# Fitting an antibody to the BTB domain of Kelch-like protein 22

This site on the BTB domain of mouse Kelch-like protein 22 poses a mixed chemical problem. Nonpolar side chains lie among acidic groups and exposed backbone, so a binder must cover greasy surface while satisfying the polar atoms it takes out of water. All structures and binding effects described here are computed, and none has been measured.

Target sequence: FDVVLVVEGKHIEAHRILLAASCDYFRGMFAGGLKEMEQEEVLIHGVSYNAMCQILHFIYTSELELSL

Starting antibody Fv: VH: QVQLVQSGAEVKKPGASVKVSCKASGYTLTMFAIHWVRQAPGQGLEWMGWINPDFGATNYAQKVQGRVTMTADTSTSTAYMDLRSLRSDDTAVYYCARGTPYGRLDVWGQGTTVTVSS VL: DIVMTQTPLSLSVTPGQPASISCKSSQSVLFKKNLNVLYWYLQKPGQPPQLLINEASKRASGVPDRFSGSGSGTDFTLKISRVEAEDVGIYYCMQGLEEPVTFGQGTKVEIK

A model of the two together, with the target as the first chain:
């Protein structure tokens, strides 16, 4: 893991490249040249914790299916 | 080049509703949240909530919870704020603003004046 | 909710003189040990707010170096080293650490 998302005070470990390749929101976040996005821990507004967990589950499950 | 352009001024009666549009250009709408902020005449800034156009997620300020709906149409690169059951104290300029993950509002629309009077 | 309190609420300044605006938050807006989630905006007459200072101290693109921000945790200051006519407007601090996003009451800066 190369980033920790902090959503509603809760921590989620993730990979910047996978997130950016999967969703426009994360592409805007990590590819947009924002200096605050260079932190190891990134505060996230604009998505609830439960929604984020569902999104990440979908992203990572889809990656496993492709690798098979 | 990044720009948010809002719909024109509205005059409404109490009890009516208003829908303000916010058209994004110079970037992909789904890459950022859209926040709505209002300013009553002679008053400060009041945050109303945000929409994440990529996921369709929303969060509304408690004062407008139940009366506001925020939507986005990605095919037209346009976000919307619909405020219902208008009262005279809803008279304000309504701004949309592009929100970064740390809540920074880096690009603002020009504002839409909504006047609620009988 | 985090309450943001600005002082003064109004400021009349002779052109070329310094100005200083205080913003205090009811809770710390420091994320981890080094990132203050605190922003300054300028709303010029008849215009929307525009971003002036990021992360308490970092000037936004195109902002003159006569603007500087400082502070940490709960106490923040915006300074204008030499006020010019184009600096007239209402200055707002804002915290983005916790939702709801909250603004200070605003400080109106006028030229004497």
């Amino acid at each position: 893991f190369d980033v920790v998302l902090v959503v509603e005070g809760k921590h989620i470990e993730a990979h910047r490249i996978l997130l950016a390749a999967s969703c426009d929101y994360f592409r805007g976040m990590f590819a947009g040249g924002l200096k605050e996005m260079e932190q190891e821990e990134v505060l996230i507004h604009g998505v609830s914790y439960n929604a984020m967990c569902q999104i990440l589950h979908f992203i990572y499950t889809s990656e496993l299916e492709l690798s098979l | 080049q990044v720009q948010l352009v809002q719909s024109g001024a509205e005059v409404k009666k109490p009890g009516a509703s208003v829908k303000v549009s916010c058209k994004a250009s110079g970037y992909t709408l789904t890459m950022f949240a859209i926040h709505w902020v209002r300013q009553a005449p002679g008053q400060g800034l009041e945050w109303m909530g945000w929409i994440n156009p990529d996921f369709g997620a929303t969060n509304y300020a408690q004062k407008v919870q139940g009366r506001v709906t925020m939507t986005a149409d990605t095919s037209t690169s346009t976000a919307y704020m619909d405020l219902r059951s208008l009262r005279s104290d809803d008279t304000a300029v309504y701004y949309c603003a592009r929100g970064t993950p740390y809540g920074r509002l880096d690009v603002w629309g020009q504002g839409t004046t909504v006047t609620v009077s009988s | 909710d985090i309450v943001m309190t600005q002082t003064p609420l109004s400021l009349s300044v002779t052109p070329g003189q310094p100005a200083s605006i205080s913003c205090k938050s009811s809770q710390s807006v420091l994320f981890k040990k080094n990132l203050n989630v605190l922003y300054w905006y300028l709303q010029k007459p008849g215009q929307p707010p525009q971003l002036l200072i990021n992360e308490a101290s970092k000037r936004a693109s195109g902002v003159p170096d006569r603007f500087s921000g400082s502070g940490s945790g709960t106490d923040f200051t915006l300074k204008i080293s030499r006020v010019e006519a184009e600096d007239v407007g209402i200055y707002y601090c804002m915290q983005g650490l916790e939702e709801p996003v909250t603004f200070g009451q605003g400080t109106k800066v006028e030229i004497k």

Binder residues carry the prefix HC or LC, for heavy or light chain, and unprefixed residues belong to the target. Numbering runs sequentially along each chain rather than by an antibody scheme. Each candidate is made from the baseline, the best design so far, and compared with it.

## The heavy-chain loops and their neighbors

The first candidate carries HC Asp54Tyr/HC Tyr102Arg/LC Phe31Trp, and its predicted target engagement is greatly reduced. In the baseline, HC Asp54 hydrogen-bonds to the backbone of Asp24 and Tyr25, HC Tyr102 lies against Glu36, Met37, Val42 and Leu43, and LC Phe31 covers strand residues Val6, Glu41 and Leu43. The candidate cannot be placed reliably, so the blame cannot be divided among the changes.

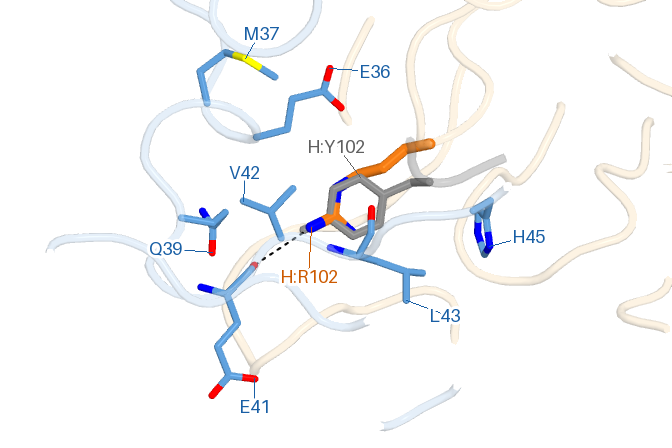
HC Tyr102Arg near Glu36, Met37 and Leu43, with the old side chain gray, the new one orange and target residues blue. The close-ups each come from a single predicted structure, whose polar contacts are dashed; the text goes by what most predictions agree on, which may be fewer bonds.

The HC Met31Ser/HC Pro101Ala candidate roughly keeps its predicted affinity. In CDR-H1, serine trades methionine's packing on the Asp24 helix for a hydrogen bond to the Asp24 backbone. In CDR-H3, alanine still meets Met29 but loses Met37. New contacts elsewhere, including HC Trp50 against His45, may compensate. Neither change is kept.

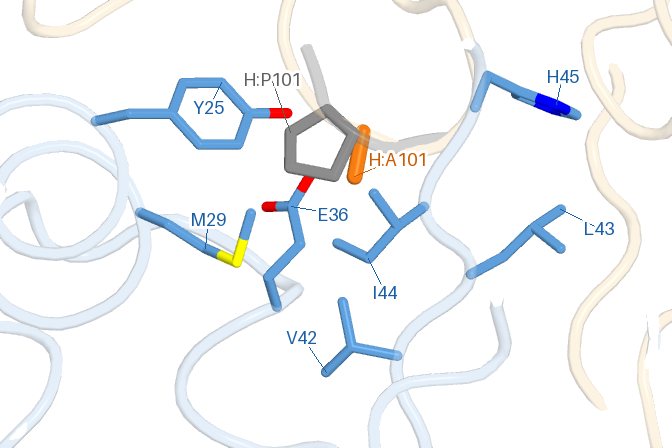
HC Pro101Ala near Tyr25, Met29 and Ile44.

When HC Ala57Asn/HC Arg104Leu/LC Val101Phe is set against the baseline, its modelled binding is far superior. LC Phe101 in CDR-L3 reaches His45, whereas valine makes no lasting contact. HC Asn57 only grazes the target around Gly46, and HC Leu104 gives up a salt bridge to Glu36. Packing between the phenyl and imidazole rings is a plausible source of the gain, though it is not isolated. All three changes enter the baseline.

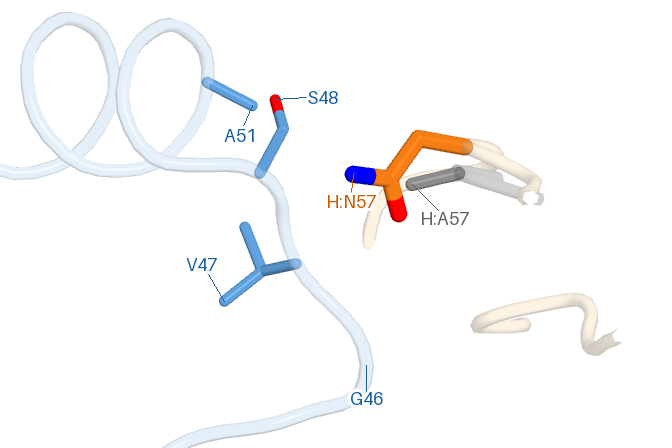
HC Ala57Asn near Gly46, Val47, Ser48 and Ala51.

## The Asp24 helix and the His45 loop

Should the binder carry HC Asn52Gln/LC Lys32Ala, its affinity is expected to fall sharply. HC Asn52 in CDR-H2 hydrogen-bonds to the Gly46 backbone, while LC Lys32 in CDR-L1 bonds to His11 and forms a salt bridge with Glu41. No dependable structure emerges, but alanine cannot pair with a charge, and glutamine may overshoot the backbone.

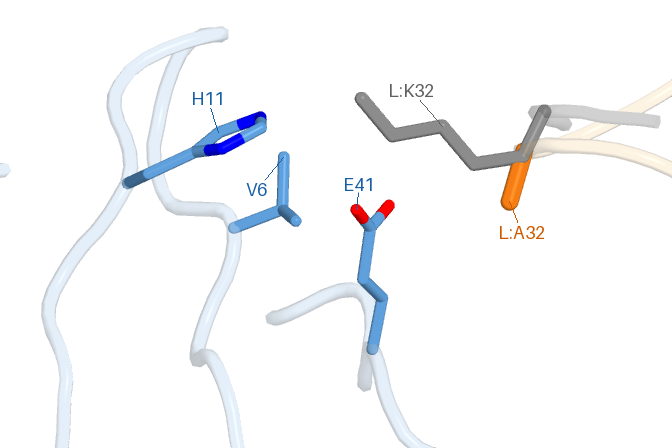
LC Lys32Ala near Val6, His11 and Glu41.

Versus the baseline, HC Asp54Gly/LC Gly96Ala/LC Glu99Arg is predicted to bind much worse. All three original residues make hydrogen bonds: HC Asp54 to the helix backbone, and LC Gly96 and LC Glu99 to His45. Disturbing both polar patches could explain the loss, although the new arrangement is too uncertain to show it.

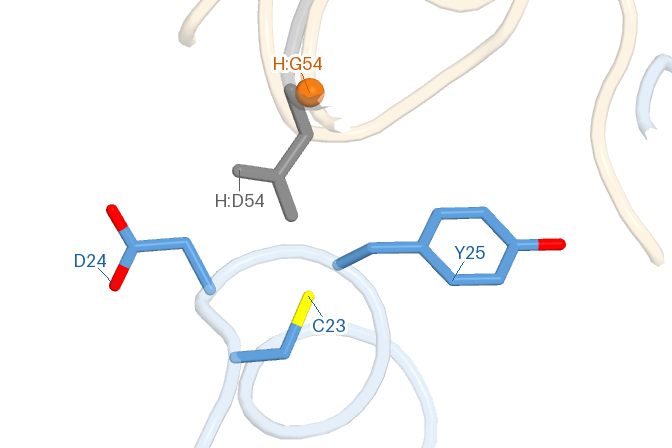
HC Asp54Gly near Cys23, Asp24 and Tyr25.

In the HC Phe32Val/HC Asn52Tyr/HC Phe55Met candidate, computed recognition is far poorer. HC Phe32 only brushes Tyr25, but HC Phe55 rests in a nonpolar patch formed by Cys23, Tyr25, Phe26, Val47 and Ile55. Flexible methionine may fit there less well, and tyrosine may crowd Gly46. Without a trustworthy model, both ideas remain conjecture.

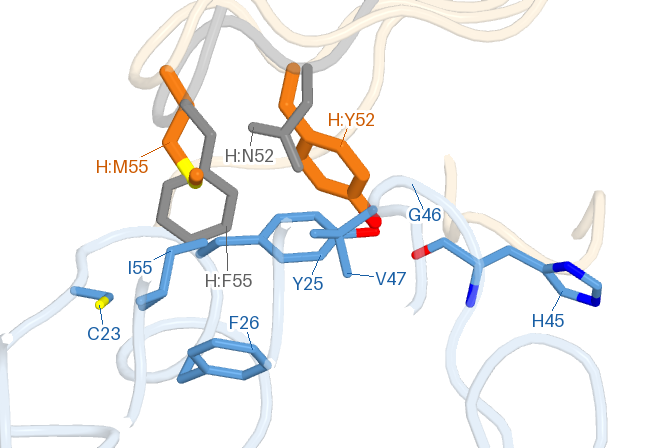
HC Phe55Met/HC Asn52Tyr laid onto the earlier design's pose, near Tyr25, Phe26, Gly46 and Val47.

The predicted effect of HC Met31Ser/HC Pro101Gln/LC Val37Leu is a large drop in engagement. In the baseline, HC Met31 touches Asp24, LC Val37 touches Leu43, and HC Pro101 sits against Tyr25 and Met29 while bonding backbone to backbone with His45. The new complex is unresolved. Since the serine was tolerated in an earlier pairing, suspicion leans toward the two larger side chains.

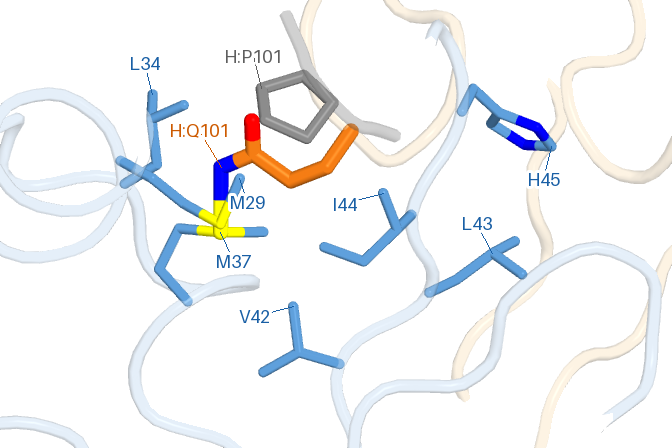
HC Pro101Gln near Met29, Met37, Ile44 and His45.

The LC Glu99Ala candidate loses predicted affinity. Alanine cannot make the hydrogen bond from CDR-L3 to His45, and HC Pro101 also slips away from Tyr25. This lone change suggests that a polar partner for His45 is worth keeping.

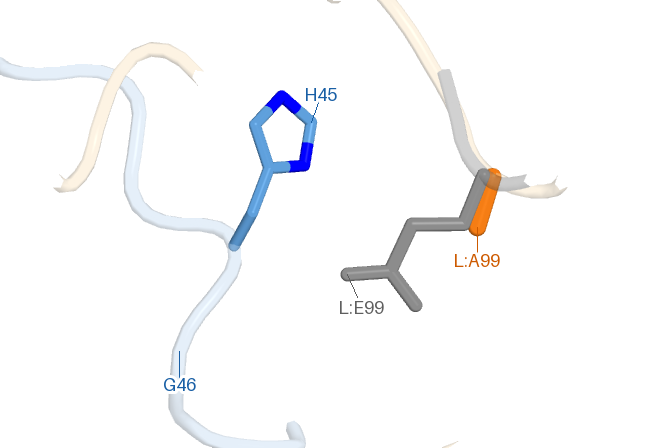
LC Glu99Ala near His45 and Gly46.

## The surface between Glu36 and Leu43

Set against the baseline, HC Tyr102Lys/LC Phe31Ile shows far inferior modelled binding. The tyrosine lies along Lys35, Glu36 and Leu43, and the phenylalanine covers Val6, Val42 and Leu43. Both rings beside Leu43 disappear together, and with no credible placement their separate importance is unclear.

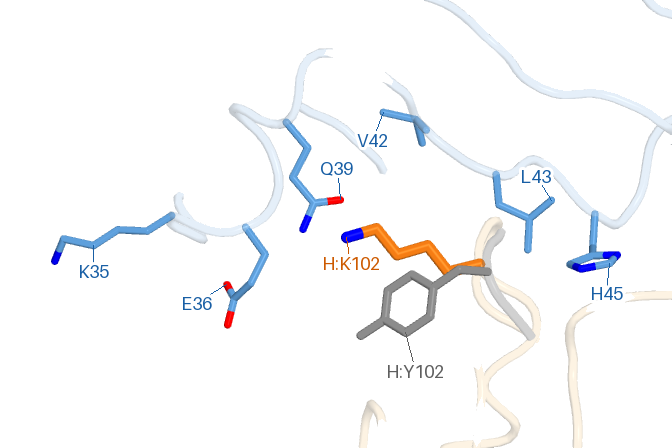
HC Tyr102Lys near Lys35, Glu36 and Leu43.

Should the binder carry HC Asn57Val/HC Tyr102Asn, its affinity is expected to rise. HC Val57 remains a glancing contact near Val47 and Ala51, a setting that may suit a nonpolar group. HC Asn102 retains only the packing against Glu36, while HC Asn52 gains packing against Tyr25 and LC Glu99 against His45. The interface may be settling more closely, but the contacts do not single out a cause. Both changes join the baseline.

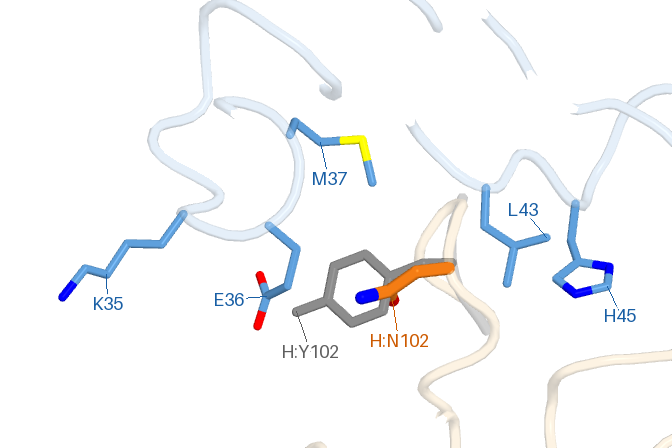
HC Tyr102Asn near Lys35, Glu36, Met37 and Leu43.

## Packing around Asp24, His45 and Gly46

Versus this baseline, HC Met31Gly is predicted to bind worse. Methionine lies across Asp24, Arg27 and Gly28, whereas glycine scarcely reaches the helix. HC Thr30 and HC Asp54 also lose contacts with Asp24, suggesting that a side chain here helps seat its neighbors.

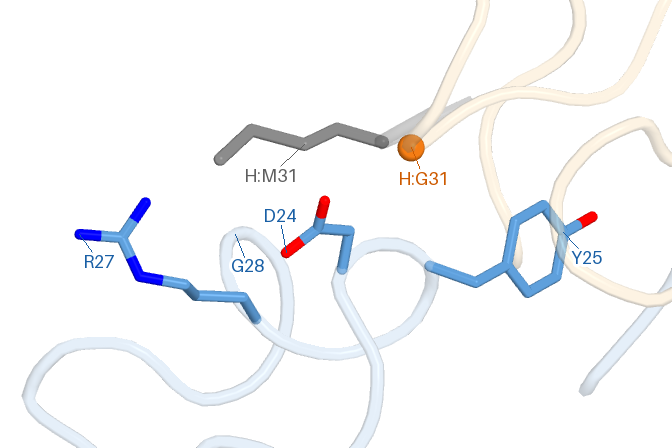
HC Met31Gly near Asp24, Tyr25, Arg27 and Gly28.

In the HC Trp50Gln/LC Glu99His candidate, computed recognition is poorer. Tryptophan's broad ring covers Gly46 and Val47, but glutamine only skims Gly46, and the bond from HC Asn52 to that backbone disappears. LC His99 still touches His45 without hydrogen-bonding to it. Either loss could outweigh the contacts gained elsewhere.

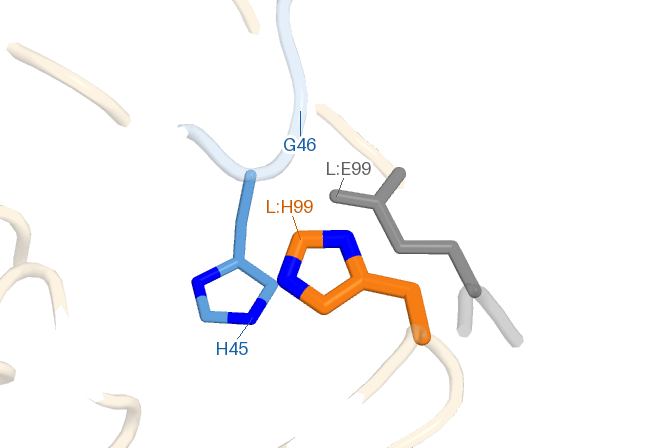
LC Glu99His near His45 and Gly46.

With HC Pro101Gly/LC Phe101Val, predicted engagement is greatly reduced. Glycine keeps the backbone bond to His45 and adds one to Glu36, but loses proline's packing against Tyr25, Met29 and Ile44. Valine loses the contact with His45. Hydrogen bonding apparently cannot replace this combined packing, and glycine may also loosen CDR-H3.

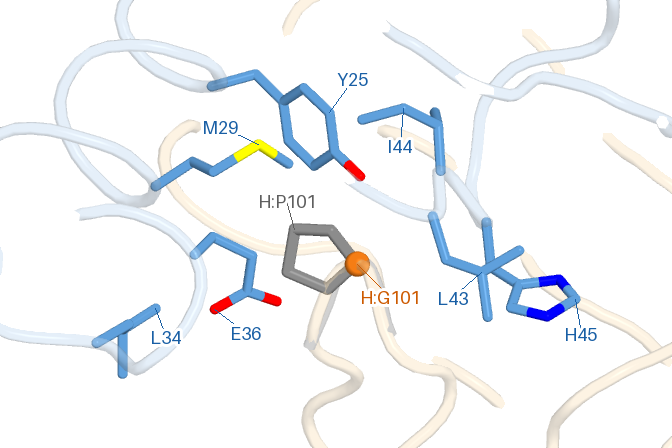
HC Pro101Gly near Tyr25, Met29, Glu36, Ile44 and His45.

The HC Trp50Asn/LC Phe31Trp candidate loses predicted affinity. LC Trp31 meets the same strand residues as phenylalanine, whereas HC Asn50 largely uncovers Gly46 and Val47. The bonds from HC Asn52 to Gly46 and from LC Glu99 to His45 both vanish. Both candidates lacking HC Trp50 lose that Gly46 bond, so its ring may brace HC Asn52.

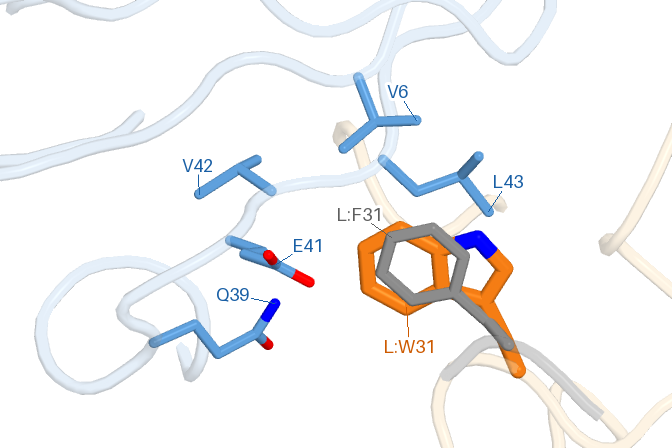
LC Phe31Trp near Val6, Glu41, Val42 and Leu43.

When LC Glu98Gln is set against the baseline, its modelled binding is essentially indistinguishable. Acid and amide alike only brush His45, so this CDR-L3 charge seems to matter little. The baseline keeps glutamate.

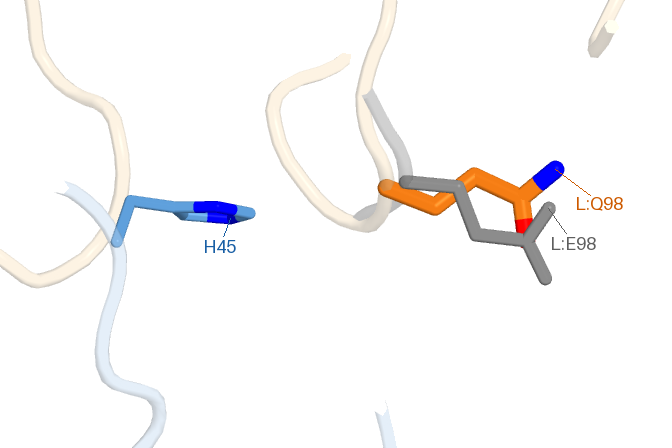
LC Glu98Gln near His45.

## The patches beneath CDR-H3 and CDR-H2

Should the binder carry HC Leu104Arg, its affinity is expected to rise. Leucine has no persistent target contact, while arginine restores the starting salt bridge to Glu36, and HC Thr100 now meets Leu34. The positive charge may also ease repulsion between Glu36 and nearby LC Glu55. The change is kept. Leucine arrived in a much improved candidate, a reminder that a favorable group of changes need not be favorable in every part.

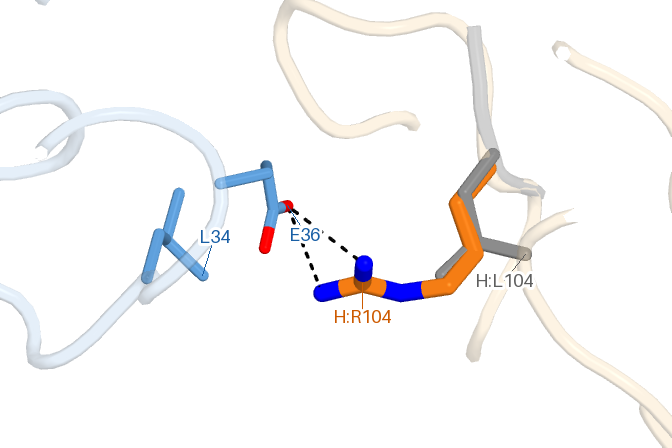
HC Leu104Arg near Leu34 and Glu36.

Versus that baseline, HC Asn52Pro/HC Phe55His is predicted to bind much worse. Proline lacks the side-chain amide that can bond to Gly46, and histidine brings a more polar ring to the patch around Phe26, Val47 and Ile55. Either could be costly, but no reliable structure distinguishes them.

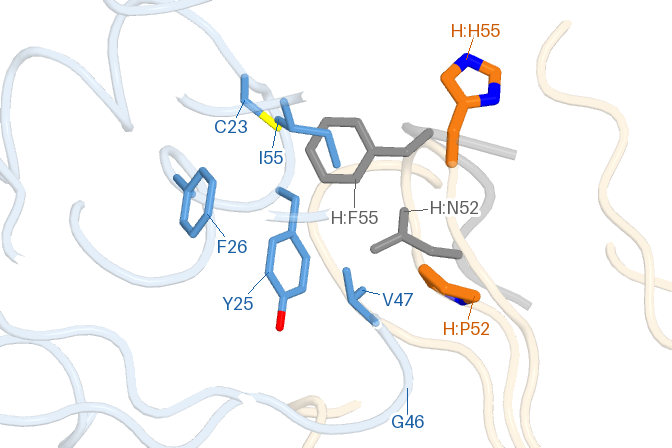
HC Phe55His/HC Asn52Pro near Tyr25, Phe26, Gly46, Val47 and Ile55.

## The whole interface

The best design differs from the start by HC Ala57Val/HC Tyr102Asn/LC Val101Phe. Its predicted binding is far better, and its interface is modelled with confidence.

Final sequence: VH: QVQLVQSGAEVKKPGASVKVSCKASGYTLTMFAIHWVRQAPGQGLEWMGWINPDFGVTNYAQKVQGRVTMTADTSTSTAYMDLRSLRSDDTAVYYCARGTPNGRLDVWGQGTTVTVSS VL: DIVMTQTPLSLSVTPGQPASISCKSSQSVLFKKNLNVLYWYLQKPGQPPQLLINEASKRASGVPDRFSGSGSGTDFTLKISRVEAEDVGIYYCMQGLEEPFTFGQGTKVEIK

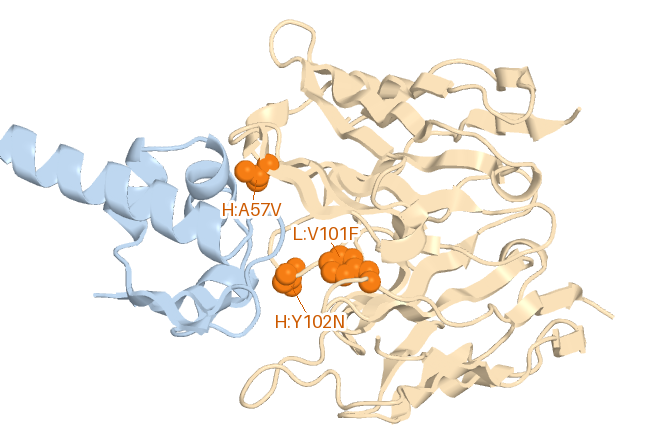
The final complex, with the target pale blue, the binder pale orange and side chains that differ from the start as orange spheres.

The predictions favor a binder that surrounds the His45 loop with both packing and hydrogen bonds: aromatic rings at LC 101 and HC 50, a short amide at HC 52, and glutamate at LC 99. On either side, they favor nonpolar rings at HC 55 and LC 31, with a compact residue such as proline at HC 101 against Met29. Positive charges at HC 104 and LC 32 complement Glu36 and Glu41, while HC Met31 and HC Asp54 hold the Asp24 helix. Single changes support HC Met31, HC Arg104 and LC Glu99 directly, whereas the other preferences rest on grouped changes.

There appears to be more freedom at LC 98, and HC 102 need not be aromatic, since asparagine does well there alongside HC Val57. The predictions disfavor glycine at HC 31, loss of the Glu36 salt bridge, and removal of the rings or hydrogen bonds around His45 and Gly46. Long cationic side chains at HC 102 also merit caution, as they appear only in much poorer candidates, though never as the sole change.